# A nanobody for SecA, one mutant at a time

The target was preprotein translocase subunit SecA from Bacillales, possibly a single domain of it: MFAVHFMEKNMVILTQVLRDIPSIDDDLKIKGRKGKVINVQETEENGIQVQVEFEKVVDKSKTSVKDLGKKKRK

The starting nanobody, numbered sequentially along its chain, was: QVQLQESGGGLVQAGGSLRLSCAASGRTISGYNVGWYRQAPGKEREFVATIDTDGDTNYADSVKGRFTISRDNAKNTVYLQMNSLKPEDTAVYYCAATNLDILFRTGGFESLWDYWGQGTQVTVSS

Predicted structure:
Amino acid sequence: MFAVHFMEKNMVILTQVLRDIPSIDDDLKIKGRKGKVINVQETEENGIQVQVEFEKVVDKSKTSVKDLGKKKRK
Amino acid sequence: QVQLQESGGGLVQAGGSLRLSCAASGRTISGYNVGWYRQAPGKEREFVATIDTDGDTNYADSVKGRFTISRDNAKNTVYLQMNSLKPEDTAVYYCAATNLDILFRTGGFESLWDYWGQGTQVTVSS
Repeated sequence: MFAVHFMEKNMVILTQVLRDIPSIDDDLKIKGRKGKVINVQETEENGIQVQVEFEKVVDKSKTSVKDLGKKKRK
Repeated sequence: QVQLQESGGGLVQAGGSLRLSCAASGRTISGYNVGWYRQAPGKEREFVATIDTDGDTNYADSVKGRFTISRDNAKNTVYLQMNSLKPEDTAVYYCAATNLDILFRTGGFESLWDYWGQGTQVTVSS
């Protein structure tokens, strides 16, 4: 069993205990975000660091503008 | 703790269709990623399809265009519609569920699936 740290650049975004080590090019979804494993590196104390490159989502700007104009439900 | 029960398997002629059901109990299936796997005799269990909580789907290359996974949260059930069946599709089919924050889209990492059904046999005759 491995403690696997999924990273976006220099930030750990999820840590999960896995029985298997992810491979480069694995497609995944973390917390609703689609991404691909681009690097896998062992660290000290049985840790695994997995670098993930996430797909860009165009709707972020539309959601931001819409939230500004429609915050009366909050 | 969700419990899963597959149904809808059986014997079908090549070129035929079958719809499998994965009925959930104990908890609503709406919060779970759900996958279908299959295992033919003497082979390792292989990925077939997944559907996540957002309704996003993914398929093994061997079934793309022939199989469709869907969910009906009101009936607490996930379906696998299997069309254009081939003898190579003969296997025991299992559904599985997890509510983890991660899903591998190619269906690897069977250990991430917390809950499994007992399987339903599909036999495709020539």

Every structure and binding outcome here was predicted by computation, and none was measured.

## CDR3 beside the target's L18 to D26 stretch

The first mutant changed G to R at position 108, in the nanobody's CDR3 loop, where glycine had no steady contact with the target. The calculation favored it, and it became the parent sequence, the base for further substitutions. R108 formed a salt bridge with target D26 and a hydrogen bond to the backbone of target I21. Its long, positive side chain probably helped by reaching polar partners that glycine could not.

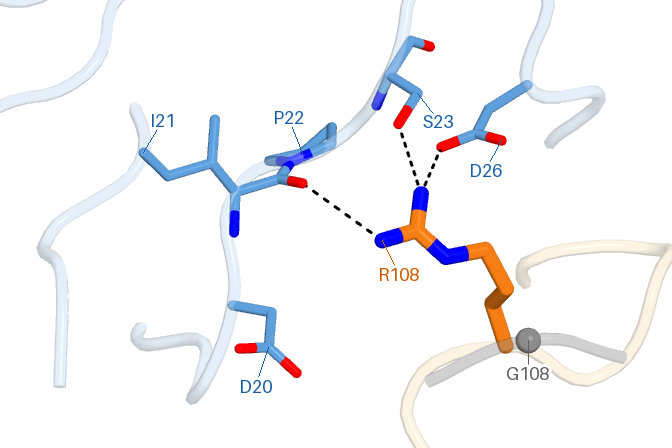
G to R at position 108, with the old side chain in gray, the new one in orange, and target residues including I21, S23 and D26 in blue. These views use one predicted model apiece and draw its polar contacts as dashes; the text follows the consensus of the predictions, so the two can differ.

Next came S to W at position 111, where serine only grazed target R19. This was expected to hurt, and serine stayed. The tryptophan lay against target L18 and R19, but binder F109 lost contact with target L18 and P22, and R108 lost its bond to target I21. The bulky ring seems to have gained its place at its neighbors' expense.

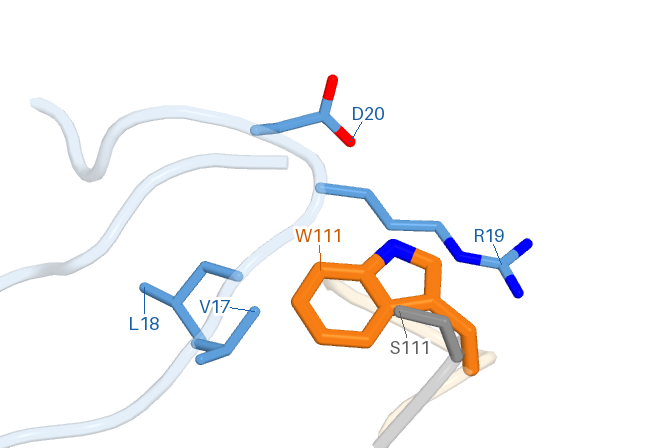
S to W at position 111, beside target L18, R19 and D20.

## The paired strands and their flanks

One mutant combined L to P at position 103 with F to W at position 104. L103 had hydrogen-bonded to target K29, backbone to backbone, while F104 nestled among target F6, L18, P22, D26 and L28. The pair was predicted to be severely damaging and was dropped. The model could not place this nanobody reliably, leaving no new contacts to read. Proline lacks the backbone NH used in strand pairing, and tryptophan may have been too large, but either could have been responsible.

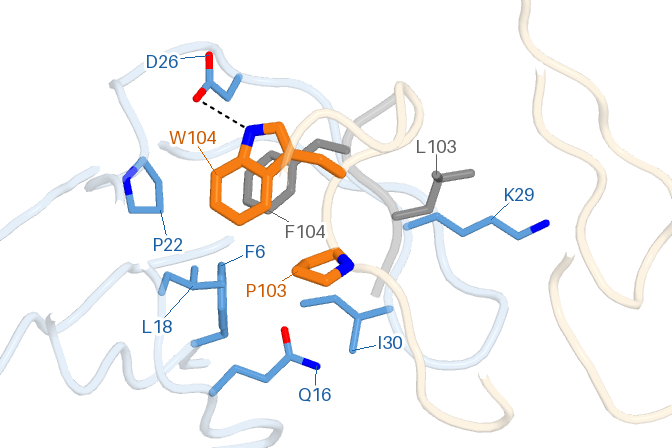
L to P at position 103 and F to W at position 104, with target F6, P22, D26 and K29.

Another joined D to T at position 56, in CDR2, with R to M at position 105. D56 had formed a salt bridge with target K34. R105 had bonded to the backbone of target D27 and rested against target D27 and L28, its positive charge close to that same lysine. By the model, this mutant was less likely to bind, so the parent sequence stood. M105 kept the arginine's contacts, but T56 only brushed target K29. Losing the salt bridge may have outweighed any relief from charge repulsion.

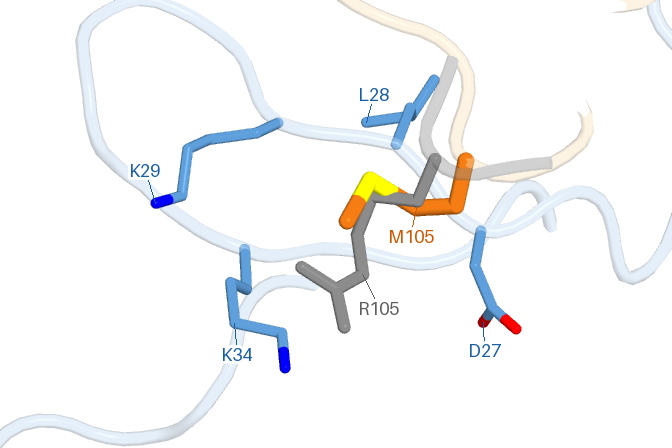
R to M at position 105, near target D27, L28 and K34.

R to H at position 105 was then paired with R to T at position 108, replacing the arginine that lay along target D27 and L28 and the one that held target I21 and D26. The calculation strongly disfavored the result, and neither substitution was kept. H105 retained the backbone bond but no longer touched target L28, while T108 had no steady partner. Threonine was probably too short, besides being uncharged, though the histidine may have shared the blame.

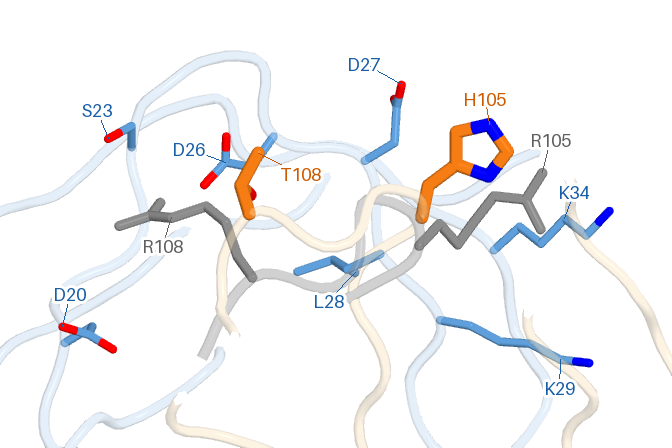
R to H at position 105 and R to T at position 108, with target S23, D26, D27 and L28.

The next mutant carried R to L at position 105 and T to S at position 106. The arginine had sat on target D27 and L28, near target K34, and the threonine had only skimmed target D27. Predicted to be advantageous, this pair joined R108 in the parent sequence. L105 preserved the backbone bond and the packing, S106 remained marginal, and binder S111 settled against target R19. Leucine plausibly covered the same surface without repelling the target's lysine, this time with binder D56 intact, although its effect could not be separated from the serine's.

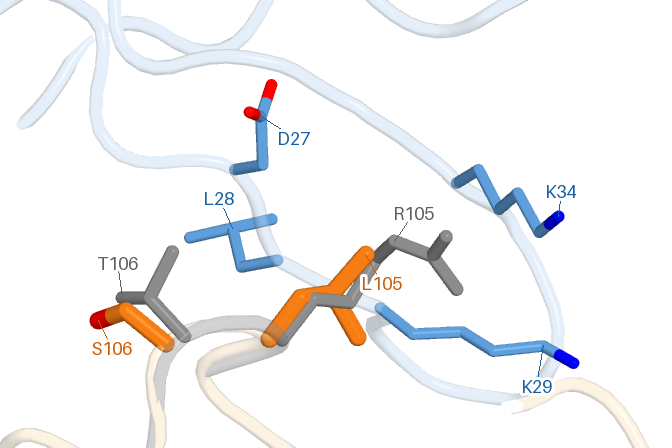
R to L at position 105 and T to S at position 106, beside target D27, L28 and K34.

In this parent sequence, binder D56 formed its salt bridge with target K29. Changing D to Y at position 56 was disfavored by the calculation, so aspartate remained. The tyrosine leaned on target K34 and hydrogen-bonded to it. As the earlier threonine also suggested, a neutral side chain may be a poor substitute for a negative charge beside these lysines.

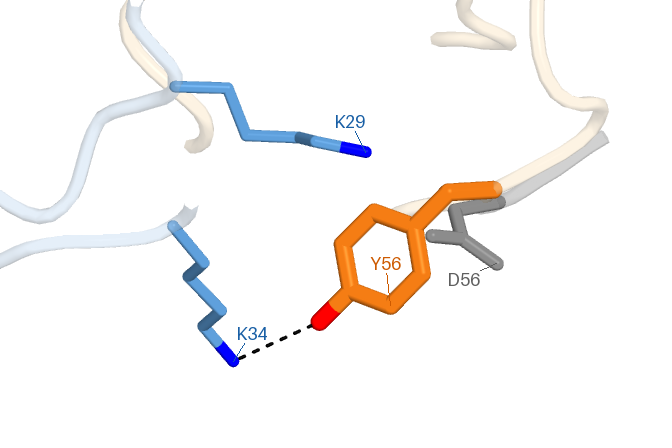
D to Y at position 56, with target K29 and K34.

## CDR3 across the target's nonpolar surface

I to F at position 102 replaced a side chain that had fitted among target F6, L14, Q16 and I30. It was expected to hurt badly and was set aside. The ring reached target L18 but lost target F6. Further along the loop, R108 gave up its bond to target I21, and L112 left target Q16. A rigid ring probably could not sit where the branched isoleucine had without shifting the loop.

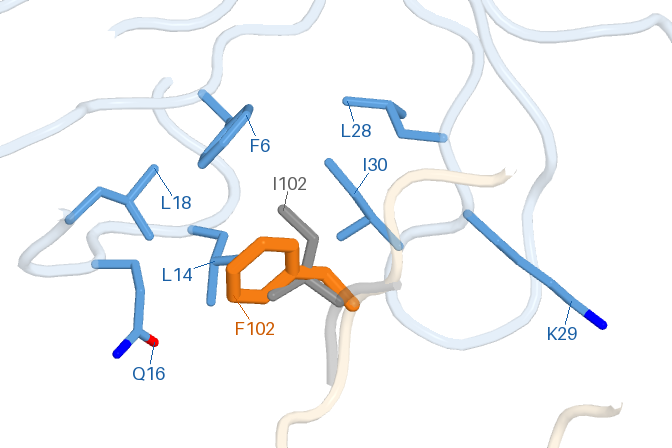
I to F at position 102, among target F6, L14, Q16, L18 and I30.

Three substitutions arrived together: D to T at position 56, F to L at position 104 and L to I at position 112. D56 had paired with target K29, F104 had touched target F6, P22, D26 and L28, and L112 had covered target Q16 and L18. The model rated this mutant far less likely to bind, and it was discarded. No dependable bound arrangement emerged. The missing charge, the smaller side chain at 104 and the altered branching at 112 could each have contributed.

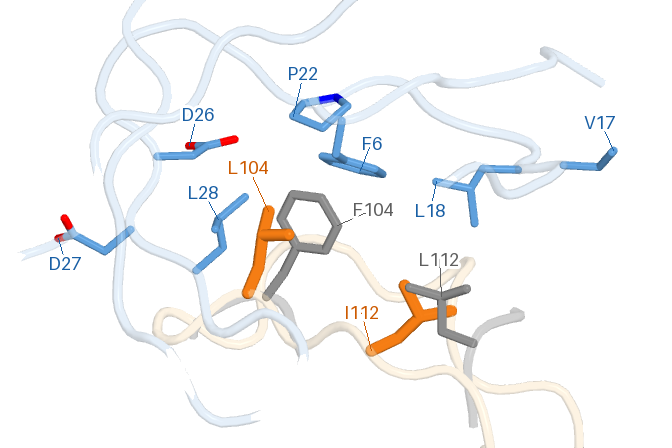
F to L at position 104 and L to I at position 112, with target F6, L18, P22 and L28.

L to F at position 105 came with F to L at position 109. The leucine had rested on target D27 and L28, and the phenylalanine had spread over target L18, D20, I21 and P22. This exchange was predicted to be highly damaging and was not adopted. F105 added contact with target K29, but L109 only grazed the target, and binder D54 lost its salt bridge to that lysine. The reduced coverage at 109 was a plausible cause, though not an isolated one.

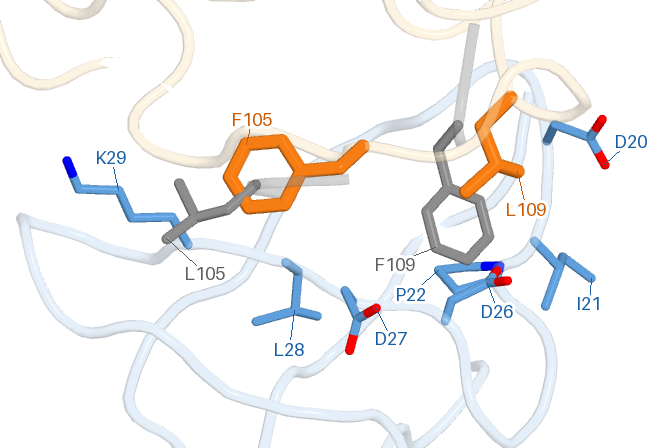
L to F at position 105 and F to L at position 109, with the old binder laid onto the new pose near target D20, P22, D27 and K29.

Another mutant combined L to I at position 103, L to R at position 105 and F to G at position 109. The leucines had bonded to the backbone of target K29 and D27, respectively, while F109 had covered target L18 and D20 through P22. It was heavily disfavored by the calculation and went no further. The backbone bonds survived, but G109 made only glancing contact with target D20, and R105 again put positive charge near target K34. Both the missing ring and the renewed repulsion may have mattered.

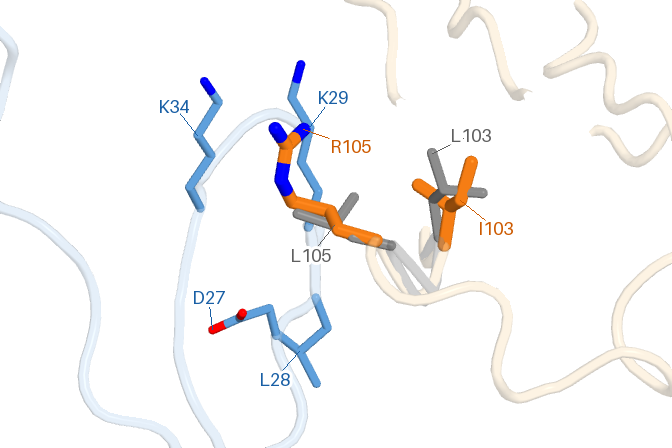
L to I at position 103 and L to R at position 105, alongside target D27, K29 and K34.

R to Y at position 108 was tested with L to I at position 112. By now R108 hydrogen-bonded to target S23 as well as holding target I21 and D26, and L112 lay on target Q16 and L18. Binding was much less likely by the model, so both original residues stayed. Y108 found no steady partner, and I112 scarcely reached target L18. Like threonine before it, tyrosine could not supply the salt bridge, which probably explains part of the decline.

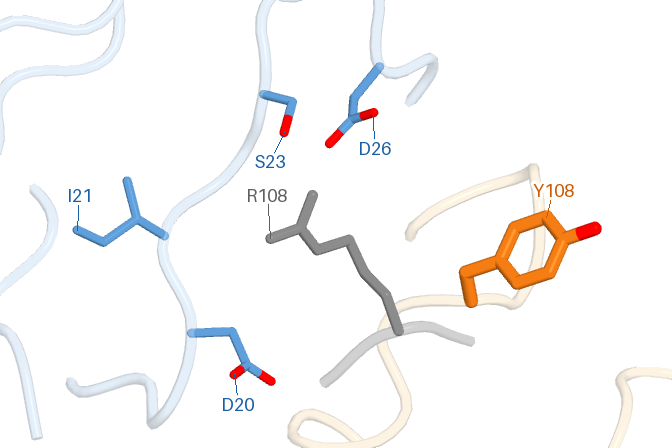
R to Y at position 108, near target I21, S23 and D26.

I to M at position 102 put a flexible chain where isoleucine had met target F6, L14, Q16 and I30. The predicted damage was large, and isoleucine was retained. Methionine kept most of those partners, but both it and binder L112 lost target Q16, which binder L100 picked up. These modest shifts do not fully explain the outcome, though together with the phenylalanine result they suggest a site sensitive to shape.

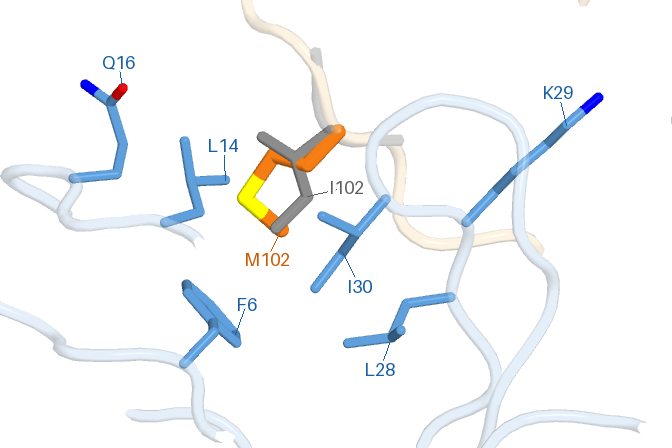
I to M at position 102, among target F6, L14, Q16 and I30.

F to Y at position 104 added a hydroxyl to the ring that sat against target F6, P22, D26 and L28. The calculation strongly disfavored it, leaving the parent sequence unchanged. Y104 still met target P22 and D26 but lost target F6 and L28. The polar group was probably hard to accommodate against those nonpolar side chains, displacing the ring.

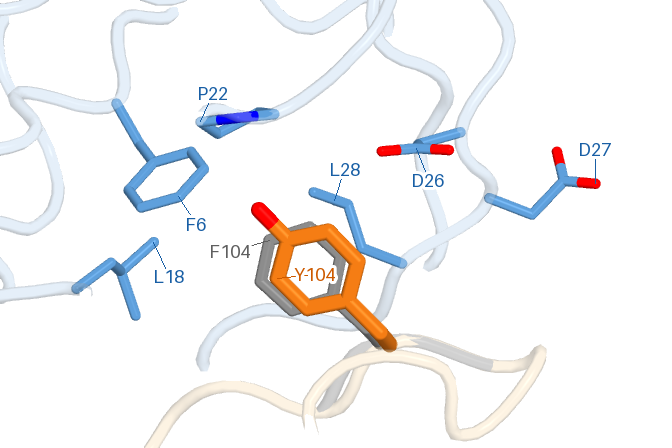
F to Y at position 104, with target F6, P22, D26 and L28.

## Around the edges of the interface

The next mutant made three substitutions: Y to F at position 32 and V to M at position 34, both in CDR1, and D to Q at position 114 in CDR3. None of the old residues had steadily touched the target. The set was expected to help, and all three entered the parent sequence. The new residues made no steady contact either, so the contacts do not explain the gain. An indirect effect on loop shape is possible.

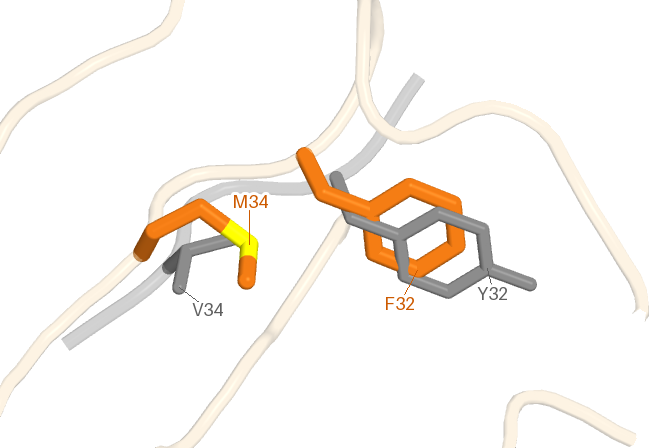
Y to F at position 32 and V to M at position 34, with no target residue close enough to draw.

D to L at position 54, D to H at position 101 and S to A at position 106 followed as a group. D54 had formed a salt bridge with target K29, D101 had lain against target K31 with their backbones bonded, and S106 had brushed target D27. Together they were expected to hurt severely, and none was carried forward. H101 and A106 kept their predecessors' contacts, whereas L54 had no steady partner. The lost salt bridge was the most visible suspect, although removing the charge at 101 could also have counted.

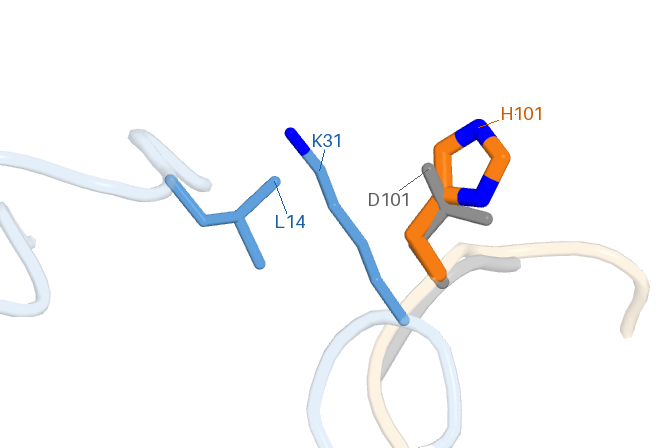
D to H at position 101, beside target L14 and K31.

L to Y at position 105 was combined with F to L at position 109. L105 had touched target D27, L28 and K34, and F109 had covered target L18, D20 and P22. This mutant was far less likely to bind, by the model, and was not kept. Y105 held the backbone bond but lost target K34, while L109 met target D20 through P22 but missed target L18. Binder E110 and S111 gained hydrogen bonds to target D20, apparently without compensating. Every replacement of F109 also drew binder L112 off target Q16, hinting that the ring supported the loop, although none was tested alone.

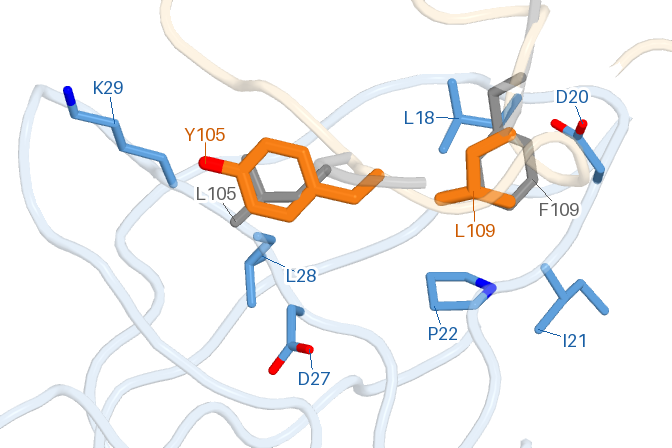
L to Y at position 105 and F to L at position 109, with target L18, D20, P22, D27 and L28.

## The whole interface

The highest-ranked design, strongly favored over the start by the calculation, carried F32, M34, L105, S106, R108 and Q114: QVQLQESGGGLVQAGGSLRLSCAASGRTISGFNMGWYRQAPGKEREFVATIDTDGDTNYADSVKGRFTISRDNAKNTVYLQMNSLKPEDTAVYYCAATNLDILFLSGRFESLWQYWGQGTQVTVSS

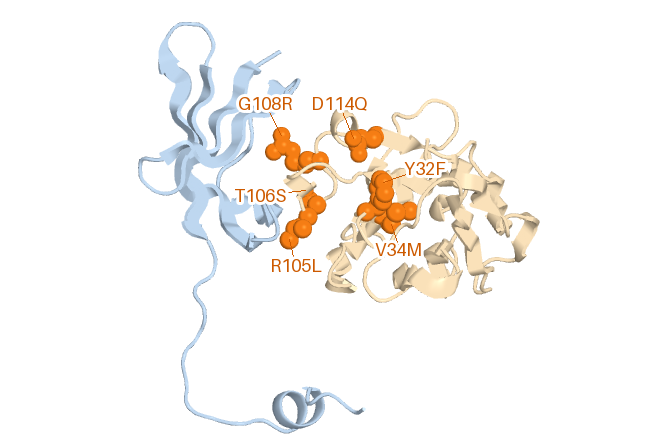
The final complex, with the target in pale blue, the binder in pale orange, and side chains that differ from the start as orange spheres.

The predictions favored a CDR3 whose backbone at positions 101, 103 and 105 paired with target K31, K29 and D27. Between those anchors, they preferred closely fitting nonpolar side chains: isoleucine at 102 against target F6, L14 and I30, and phenylalanine at 104 against target F6, P22 and L28. Even conservative substitutions there were predicted to be very damaging. Evidence from combined substitutions also supported leucine at 105, and phenylalanine at 109 and leucine at 112 over target L18.

Around that core, the model favored complementary charges: arginine at 108 for target D26 and the neighboring loop, and aspartates at 54 and 56 for target K29, alongside the binder's unvaried D52. It argued against extra bulk at 111 and, less directly, against proline in the paired strand, a positive charge at 105 near target K34, and neutral replacements for the CDR2 aspartates.